Nanobody design against a DUF3006 domain-containing protein

The target is a DUF3006 domain-containing protein from Bacillaceae.

Target sequence: MCANKYVVDRFDDFFVVLFEKDNKANKLVILKDKFTINAKVGDLLEIHFNKEKSGYDFIALKEETDDAKQRLLDLIEGMKMHKN

Starting nanobody, numbered sequentially rather than by an antibody scheme: EVQLVESGGGTVQPGGSLRLSCEVSGTISGLNLYGWDRQAPGKQRELVATISFPKRKSYADSVKGRFAISRDKDKNTVYLEMNNLKPEDTAVYYCDVAGNIGVVGEPYRSWGQGTQVTVSS

In silico complex, binder last:
């Protein structure tokens, strides 16, 4: 059902909140006992709900996470160069 | 199935305030993420605020300090208090919910039809 890439937003008391990478209005909520990947806030994941096992398959997108962090750093540096 | 109905939109001058309401009906659990999104003409729908059980809240950077989300469980209502409104806040505001449904816990989302907020003199 959920084939898109998600960014981990936060860990609440009972579940993990994630937002679709390019559309934060698309929210995904996963109960903590079903969130079996060792991931942290800001990590980018590919997530698939597997109905047969009543759970999720996770792929950590480590290179894309690192690339996104680098793009943010580049943007911040560019903003500093345009300051008057 | 969860149904969401927004109200409270309108036209205000810059610096003004509005309170949006979202009535939630249908099957309701304490393990849902409720929220408000908005979409301006020609723009992508964007996240504004979320609230989850037990009352954890988050906000988009553009609205922090000006907007406040809250929930009244007894009235099954989610609120967005908007203060110090700016022209860039002009959009259709949608209430939404994200959670899990069914025996297998399949992810689901639902949202309302939206309410218009216009900030102009």
């Amino acid at each position: 059902m959920c084939a898109n890439k998600y960014v981990v937003d936060r860990f609440d008391d009972f579940f993990v909140v994630l937002f679709e990478k390019d559309n934060k209005a698309n929210k995904l909520v996963i109960l903590k006992d079903k969130f079996t990947i060792n991931a942290k806030v800001g990590d980018l994941l590919e997530i698939h709900f597997n109905k047969e096992k009543s759970g999720y398959d996770f792929i950590a997108l480590k290179e894309e996470t690192d690339d996104a962090k680098q793009r943010l750093l580049d943007l911040i540096e560019g903003m500093k160069m345009h300051k008057n | 199935e969860v149904q969401l109905v927004e109200s409270g939109g309108g036209t205000v001058q810059p610096g003004g305030s509005l309170r949006l309401s979202c009535e939630v009906s249908g099957t309701i659990s304490g393990l849902n993420l409720y929220g408000w999104d908005r979409q301006a003409p020609g723009k992508q729908r964007e996240l504004v605020a979320t609230i989850s059980f037990p009352k954890r809240k988050s906000y988009a950077d553009s609205v922090k300090g000006r907007f406040a989300i809250s929930r009244d469980k007894d009235k099954n209502t989610v609120y967005l208090e908007m203060n110090n409104l700016k022209p860039e806040d002009t959009a259709v505001y949608y209430c939404d919910v994200a959670g899990n449904i069914g025996v297998v816990g399949e992810p689901y989302r639902s949202w309302g039809q939206g309410t218009q907020v216009t900030v102009s003199s």

All structures and binding effects described here are computed predictions, and none has been measured.

The first round changes the binder's glutamate 106 to arginine in CDR3. Glu106 rests against the target's Phe49 and forms a salt bridge with its Lys51. The variant scores far below the template, meaning the best design so far, here the starting nanobody. It has no reliable bound pose, probably because the reversed charge repels Lys51.

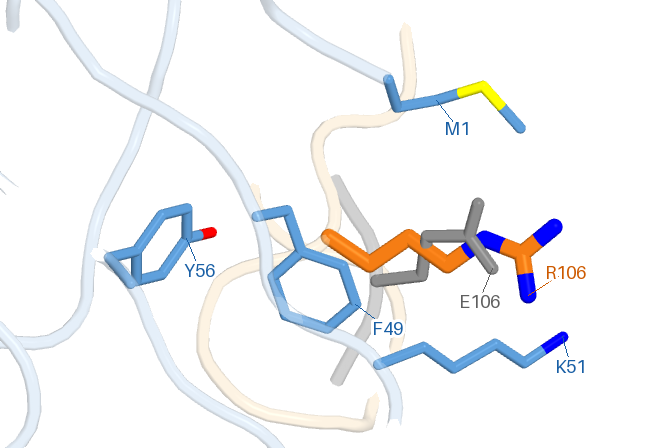
Glutamate 106 to arginine, laid onto the template's pose near target Phe49 and Lys51, with the old side chain gray, the new one orange and target residues blue. In every panel, a dashed line is a polar contact in that particular model; some don't hold up in repeat predictions, and the text doesn't count them.

Round 2 changes serine 52 to aspartate in CDR2, where the serine hydrogen-bonds to target Asp12 and touches Phe15. This is predicted to weaken binding. The binder's placement becomes uncertain, and a likely cause is that one carboxylate now faces another.

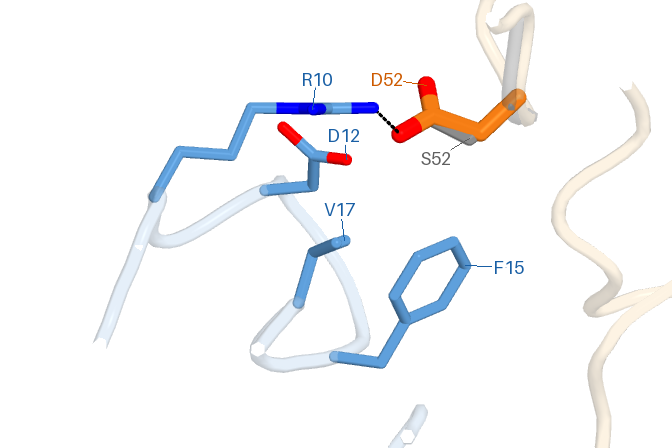
Serine 52 to aspartate, with target Arg10, Asp12, Phe15 and Val17.

In CDR3, Ala98 lies against the target's Lys27. Round 3 changes alanine 98 to lysine, and the result scores far below the template. No dependable pose emerges. A long, positive side chain plausibly crowds and repels Lys27, which already pairs with the binder's Asp37 and Asp96.

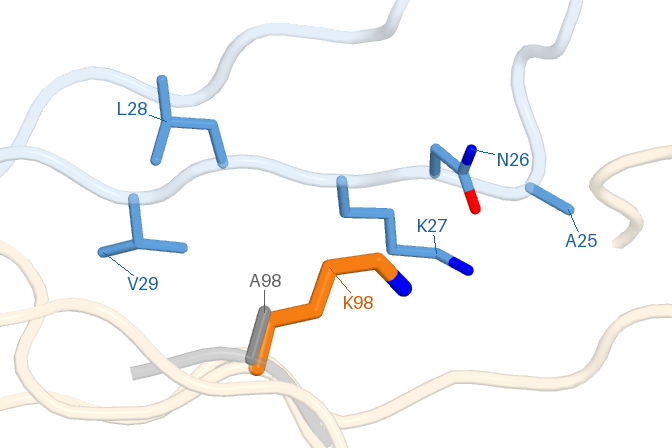
Alanine 98 to lysine, laid onto the template's pose beside target Lys27 and Val29.

Round 4 changes glycine 105 to phenylalanine at a CDR3 position that only grazes target Phe49 and Tyr56. Predicted binding weakens sharply. The complex cannot be modelled with confidence; the ring may not fit, or the loop may need a backbone shape that glycine adopts easily.

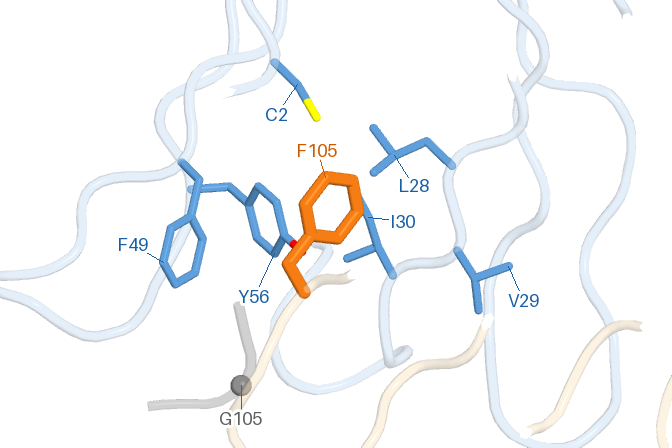
Glycine 105 to phenylalanine, laid onto the template's pose near target Leu28, Phe49 and Tyr56.

Round 5 changes asparagine 32 to phenylalanine in CDR1. The asparagine makes only faint contact with target Phe15. This variant falls far below the template and has no trustworthy pose. The contacts do not explain why, though the position does lose its polar group.

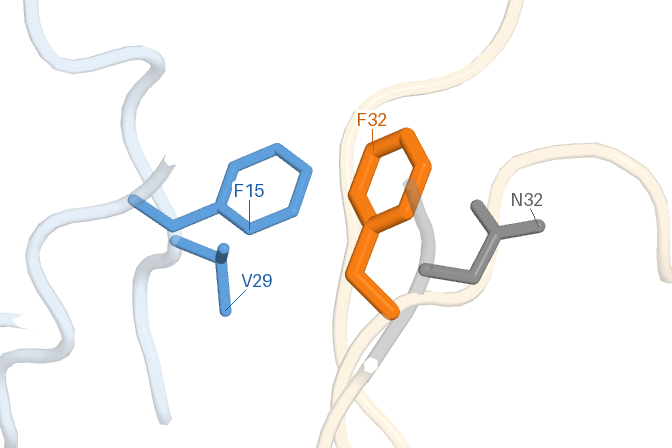
Asparagine 32 to phenylalanine, with target Phe15 and Val29.

Next door, the binder's Leu31 leans on the target's Phe14. Round 6 changes leucine 31 to proline, which is predicted to weaken binding greatly. The binding mode is left unresolved. Proline restricts the backbone and removes its amide hydrogen, so it may distort CDR1.

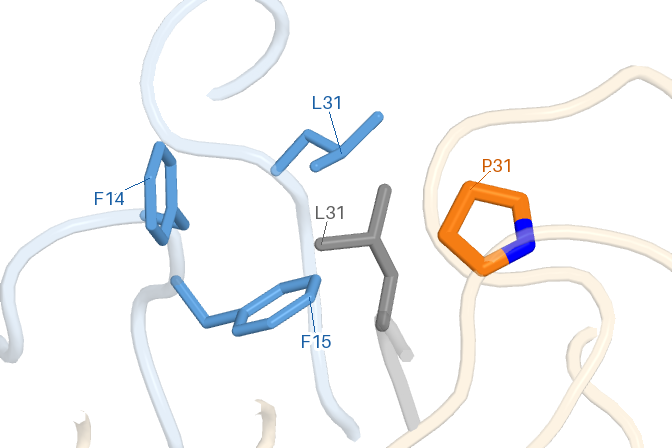
Binder leucine 31 to proline, with the target's Phe14, Phe15 and Leu31.

Round 7 changes proline 107 to glycine. This CDR3 proline nestles among target Leu28, Phe49 and Tyr56. The design scores far below the template, with no convincing pose. Glycine offers that hydrophobic patch no side chain and probably loosens the loop as well.

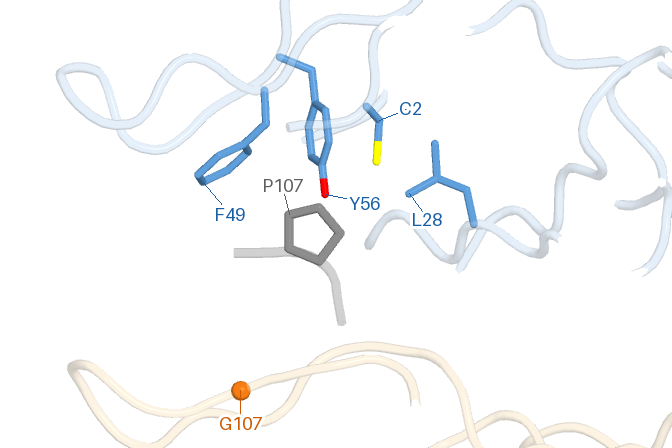
Proline 107 to glycine, laid onto the template's pose near target Leu28, Phe49 and Tyr56.

Round 8 combines leucine 31 to phenylalanine, serine 52 to aspartate and arginine 109 to glutamine. Leu31 touches target Phe14, and Ser52 meets Asp12 and Phe15. Arg109, in CDR3, hydrogen-bonds to target Asn26 and the Ala25 backbone while lying against the like-charged Lys27. Together the changes are predicted to weaken binding severely, and the pose is uncertain. Asp52 is unfavorable alone and likely contributes, but the effects of the other two cannot be separated here.

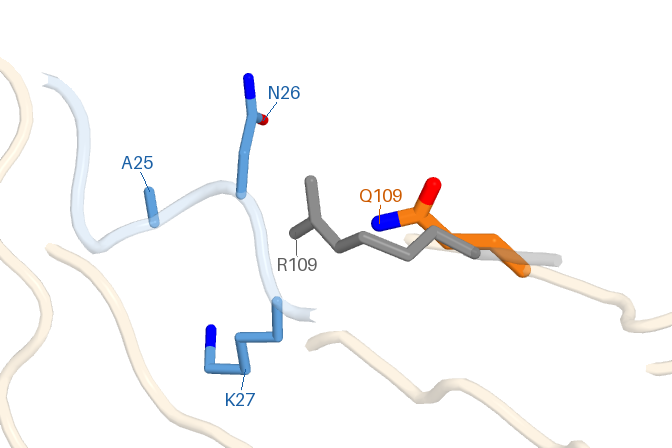
Arginine 109 to glutamine, laid onto the template's pose beside target Ala25, Asn26 and Lys27.

Round 9 changes alanine 98 to glycine, removing the methyl group that meets target Lys27. The variant scores far below the template and cannot be placed reliably. Since lysine also does poorly here, the position seems to need a small side chain that fills the space and steadies the backbone.

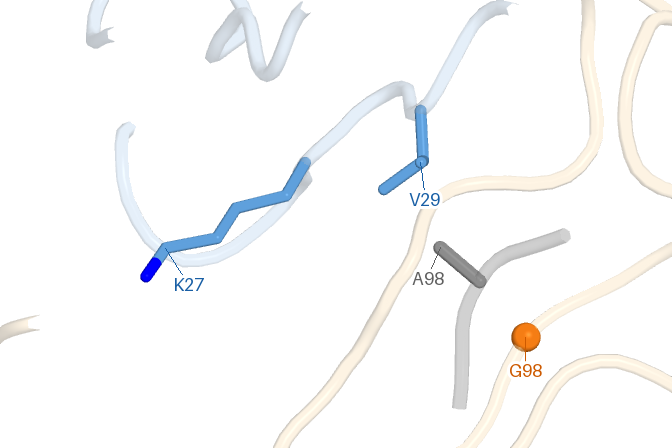
Alanine 98 to glycine, with target Lys27 and Val29.

Round 10 brings together leucine 31 to methionine, phenylalanine 53 to threonine and glutamate 106 to methionine. Leu31 sits against target Phe14, Phe53 in CDR2 brushes the same ring, and Glu106 engages Phe49 and Lys51. Predicted binding is much weaker. With no dependable pose and both ends of the interface altered, no single change can be blamed.

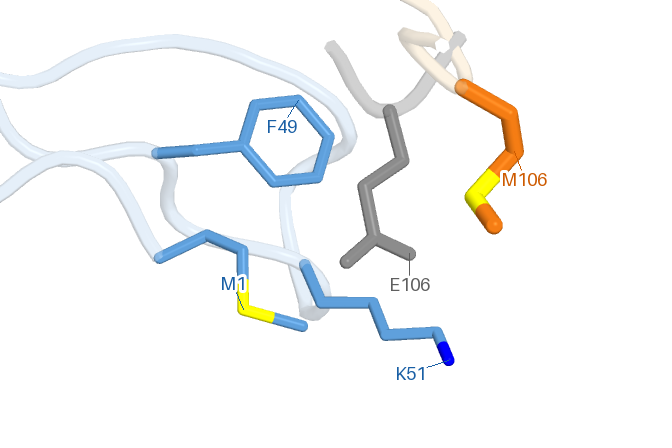
Glutamate 106 to methionine, laid onto the template's pose near target Phe49 and Lys51.

Round 11 changes asparagine 32 to methionine, again at the position that skims target Phe15. It scores far below the template, and its pose is unresolved. Flexible methionine fares as poorly as rigid phenylalanine, which suggests that hydrophobic bulk alone does not suit this spot.

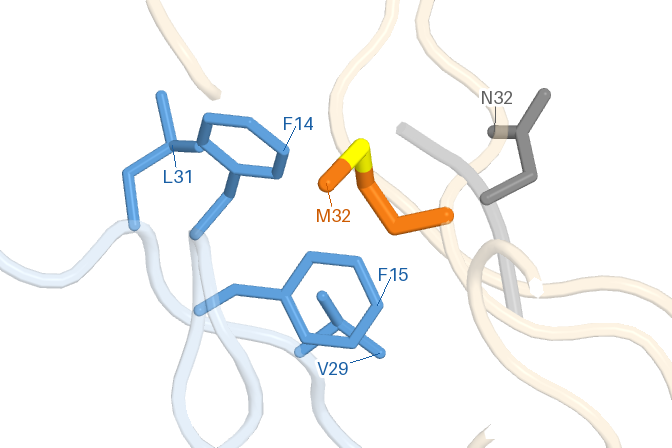
Asparagine 32 to methionine, laid onto the template's pose near target Phe15 and Val29.

Round 12 alters CDR3 with asparagine 100 to proline, valine 104 to threonine and proline 107 to serine. Asn100 hydrogen-bonds to target Tyr56 and the Val29 backbone. Val104 touches Phe49, Lys51 and Ser54 and makes a backbone hydrogen bond to Lys34, while Pro107 contacts Leu28, Phe49 and Tyr56. The combination is predicted to strengthen binding and becomes the template.

Pro100 now rests on the target's Leu31, and Thr104 keeps only the Phe49 contact. Ser107 touches Leu28 and Val29, hydrogen-bonds to the Val29 backbone and uses its own backbone to bond with Tyr56. Elsewhere, binder Glu106 loses its salt bridge to Lys51, and binder Thr50 leaves Lys27. Serine appears to take over the bonding role of Asn100 while proline may stiffen the loop, but the gain belongs to the set.

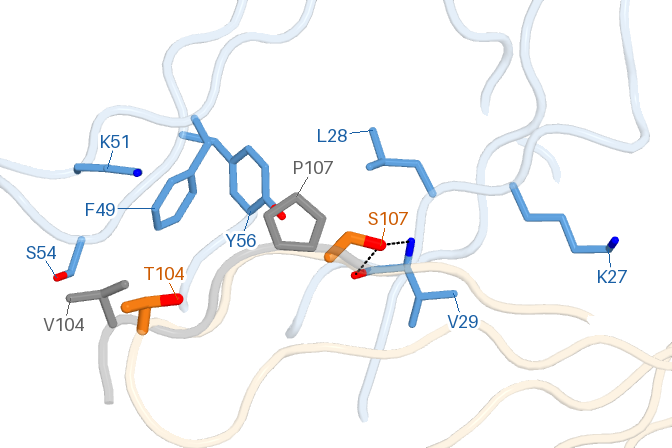
Proline 107 to serine and valine 104 to threonine, with target Leu28, Val29, Phe49 and Tyr56.

Round 13 changes leucine 33 to methionine in CDR1, where the leucine lies against target Val17 and Val29. The result scores below the new template and lacks a reliable pose. Branched leucine may fit this hydrophobic strand surface better than a longer, more mobile chain.

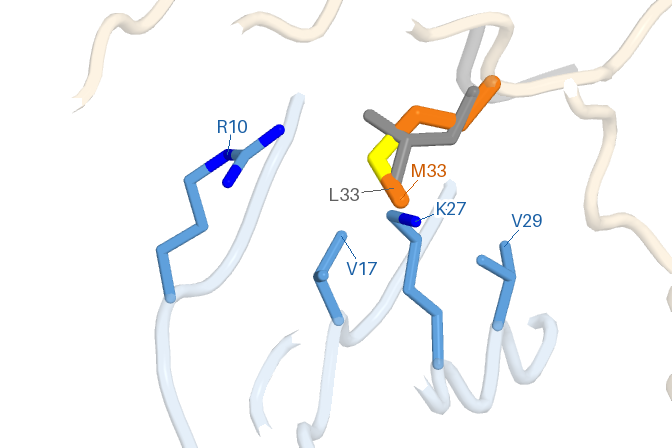
Leucine 33 to methionine, with target Val17, Lys27 and Val29.

Round 14 tests arginine 109 to glutamine alone. In the template, Arg109 hydrogen-bonds to the target's Ala25 backbone and touches Asn26 and Lys27, putting like charges close together. The change is predicted to strengthen binding and is carried forward. Gln109 stays against Lys27 and hydrogen-bonds to the backbone of both Ala25 and Lys27, so the neutral amide probably relieves repulsion while still bonding. Its presence in round 8, on the earlier template, shows how a combination can hide a useful change.

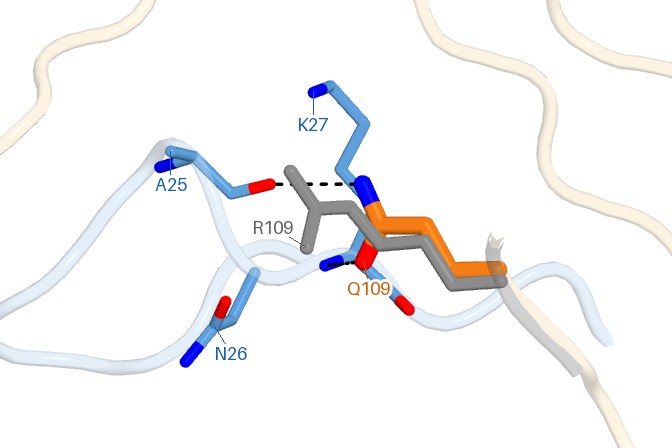
Arginine 109 to glutamine, with target Ala25, Asn26 and Lys27.

Round 15 reworks CDR2 with proline 54 to histidine, arginine 56 to histidine and serine 58 to isoleucine. Pro54 touches target Asp13, Arg56 forms salt bridges with Asp12 and Asp13, and Ser58 only just reaches Arg10. The variant scores far below the template, with no credible pose. Altered loop shape, added bulk and lost charge could each contribute, and this round cannot distinguish them.

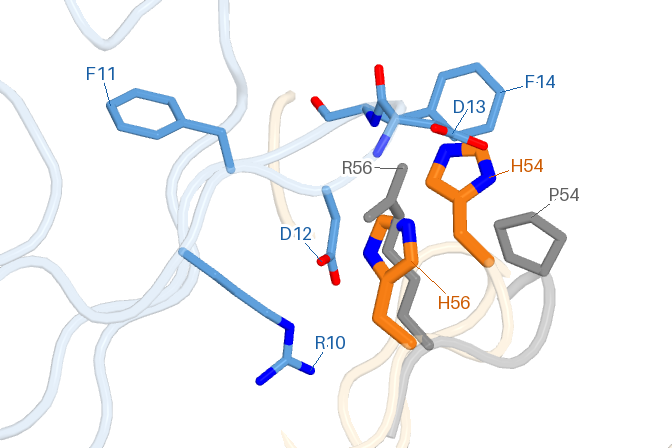
Arginine 56 to histidine and proline 54 to histidine, laid onto the template's pose near target Arg10, Asp12 and Asp13.

Round 16 combines leucine 31 to phenylalanine, arginine 56 to threonine and threonine 104 to serine. Leu31 contacts target Phe14 and Phe15, Arg56 pairs with Asp12 and Asp13, and Thr104 touches Phe49. The design scores about level with the template, which is kept.

Phe31 has no steady contact, Thr56 rests against Arg10, and Ser104 keeps Phe49 while adding a backbone hydrogen bond to Lys34. Binder Asn32 settles against Phe15 and Val29, and binder Leu33 trades Val17 for Lys27. Gains and losses may cancel, but the Arg56 salt bridges seem dispensable in this setting.

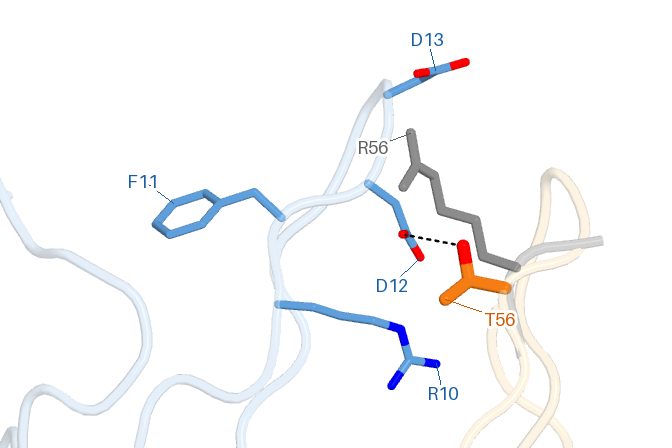
Arginine 56 to threonine, with target Arg10, Asp12 and Asp13.

Round 17 changes asparagine 32 to tyrosine. In the template, the asparagine still has only slight contact with target Phe15. The variant scores above the template and replaces it.

Tyr32 lies against Asp12, Phe15 and Val29 and hydrogen-bonds to Asp12. Binder Pro100 gains contact with Phe15 and Val29, binder Leu33 shifts from Val17 to Lys27, and binder Leu31 leaves Phe14 and Phe15. Tyrosine probably suits this mixed surface because its ring covers the hydrophobic part while its hydroxyl meets the acid. Phenylalanine and methionine lack that group, but they were tried on the starting design, so the changed CDR3 may also matter.

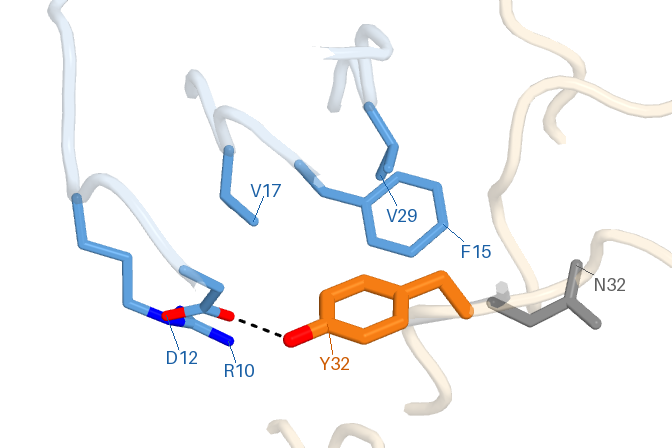
Asparagine 32 to tyrosine, with target Asp12, Phe15 and Val29.

Round 18 changes phenylalanine 53 to serine, at a CDR2 position with no steady target contact in the template. Predicted binding is essentially unchanged, and the template stays. Serine makes no lasting contact either, so this side chain probably contributes little.

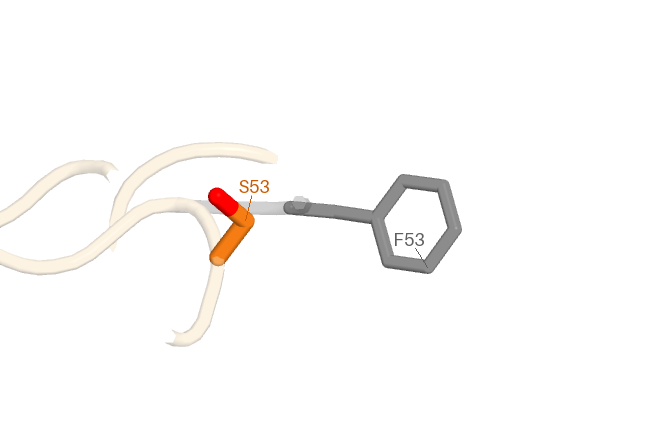
Phenylalanine 53 to serine, with no target residue close enough to be drawn.

The best design overall is the one from round 17, carrying Tyr32, Pro100, Thr104, Ser107 and Gln109. It scores far above the starting nanobody, and its predicted interface is moderately confident.

Final sequence: EVQLVESGGGTVQPGGSLRLSCEVSGTISGLYLYGWDRQAPGKQRELVATISFPKRKSYADSVKGRFAISRDKDKNTVYLEMNNLKPEDTAVYYCDVAGPIGVTGESYQSWGQGTQVTVSS

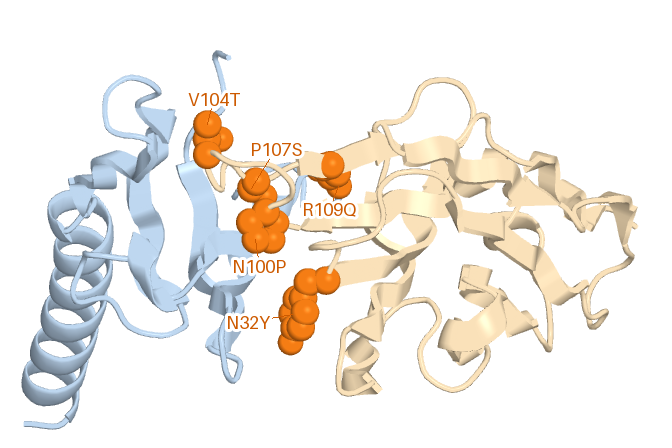
The final complex, with the target pale blue, the binder pale orange and side chains that differ from the start as orange spheres.

The predictions favor a binder that follows the target's strand around Lys27, Leu28 and Val29. Target Lys27 pairs with acidic side chains at binder positions 37 and 96, and is best flanked by a small alanine at 98 and a neutral hydrogen-bonding glutamine at 109. In CDR3, Pro100, Thr104 and Ser107 are favored as a set, combining hydrophobic contact with hydrogen bonds to Tyr56 and the Val29 backbone, while Glu106 lies on target Phe49. Binder position 32 prefers a ring with a polar tip to span Phe15, Val29 and Asp12, with leucine beside it at 33. Framework Gln44, Arg45 and Leu47 hold the target loop from Asp22 to Ala25, though they were never varied. Binder position 53 appears tolerant.

The predictions disfavor positive charge at binder positions 98, 106 and 109, near the target's lysines, and an acid at 52, near Asp12. They also argue against glycine at 98 or 107, a bulky ring at 105, proline at 31, methionine at 33 and, at least on the starting design, a purely hydrophobic side chain at 32.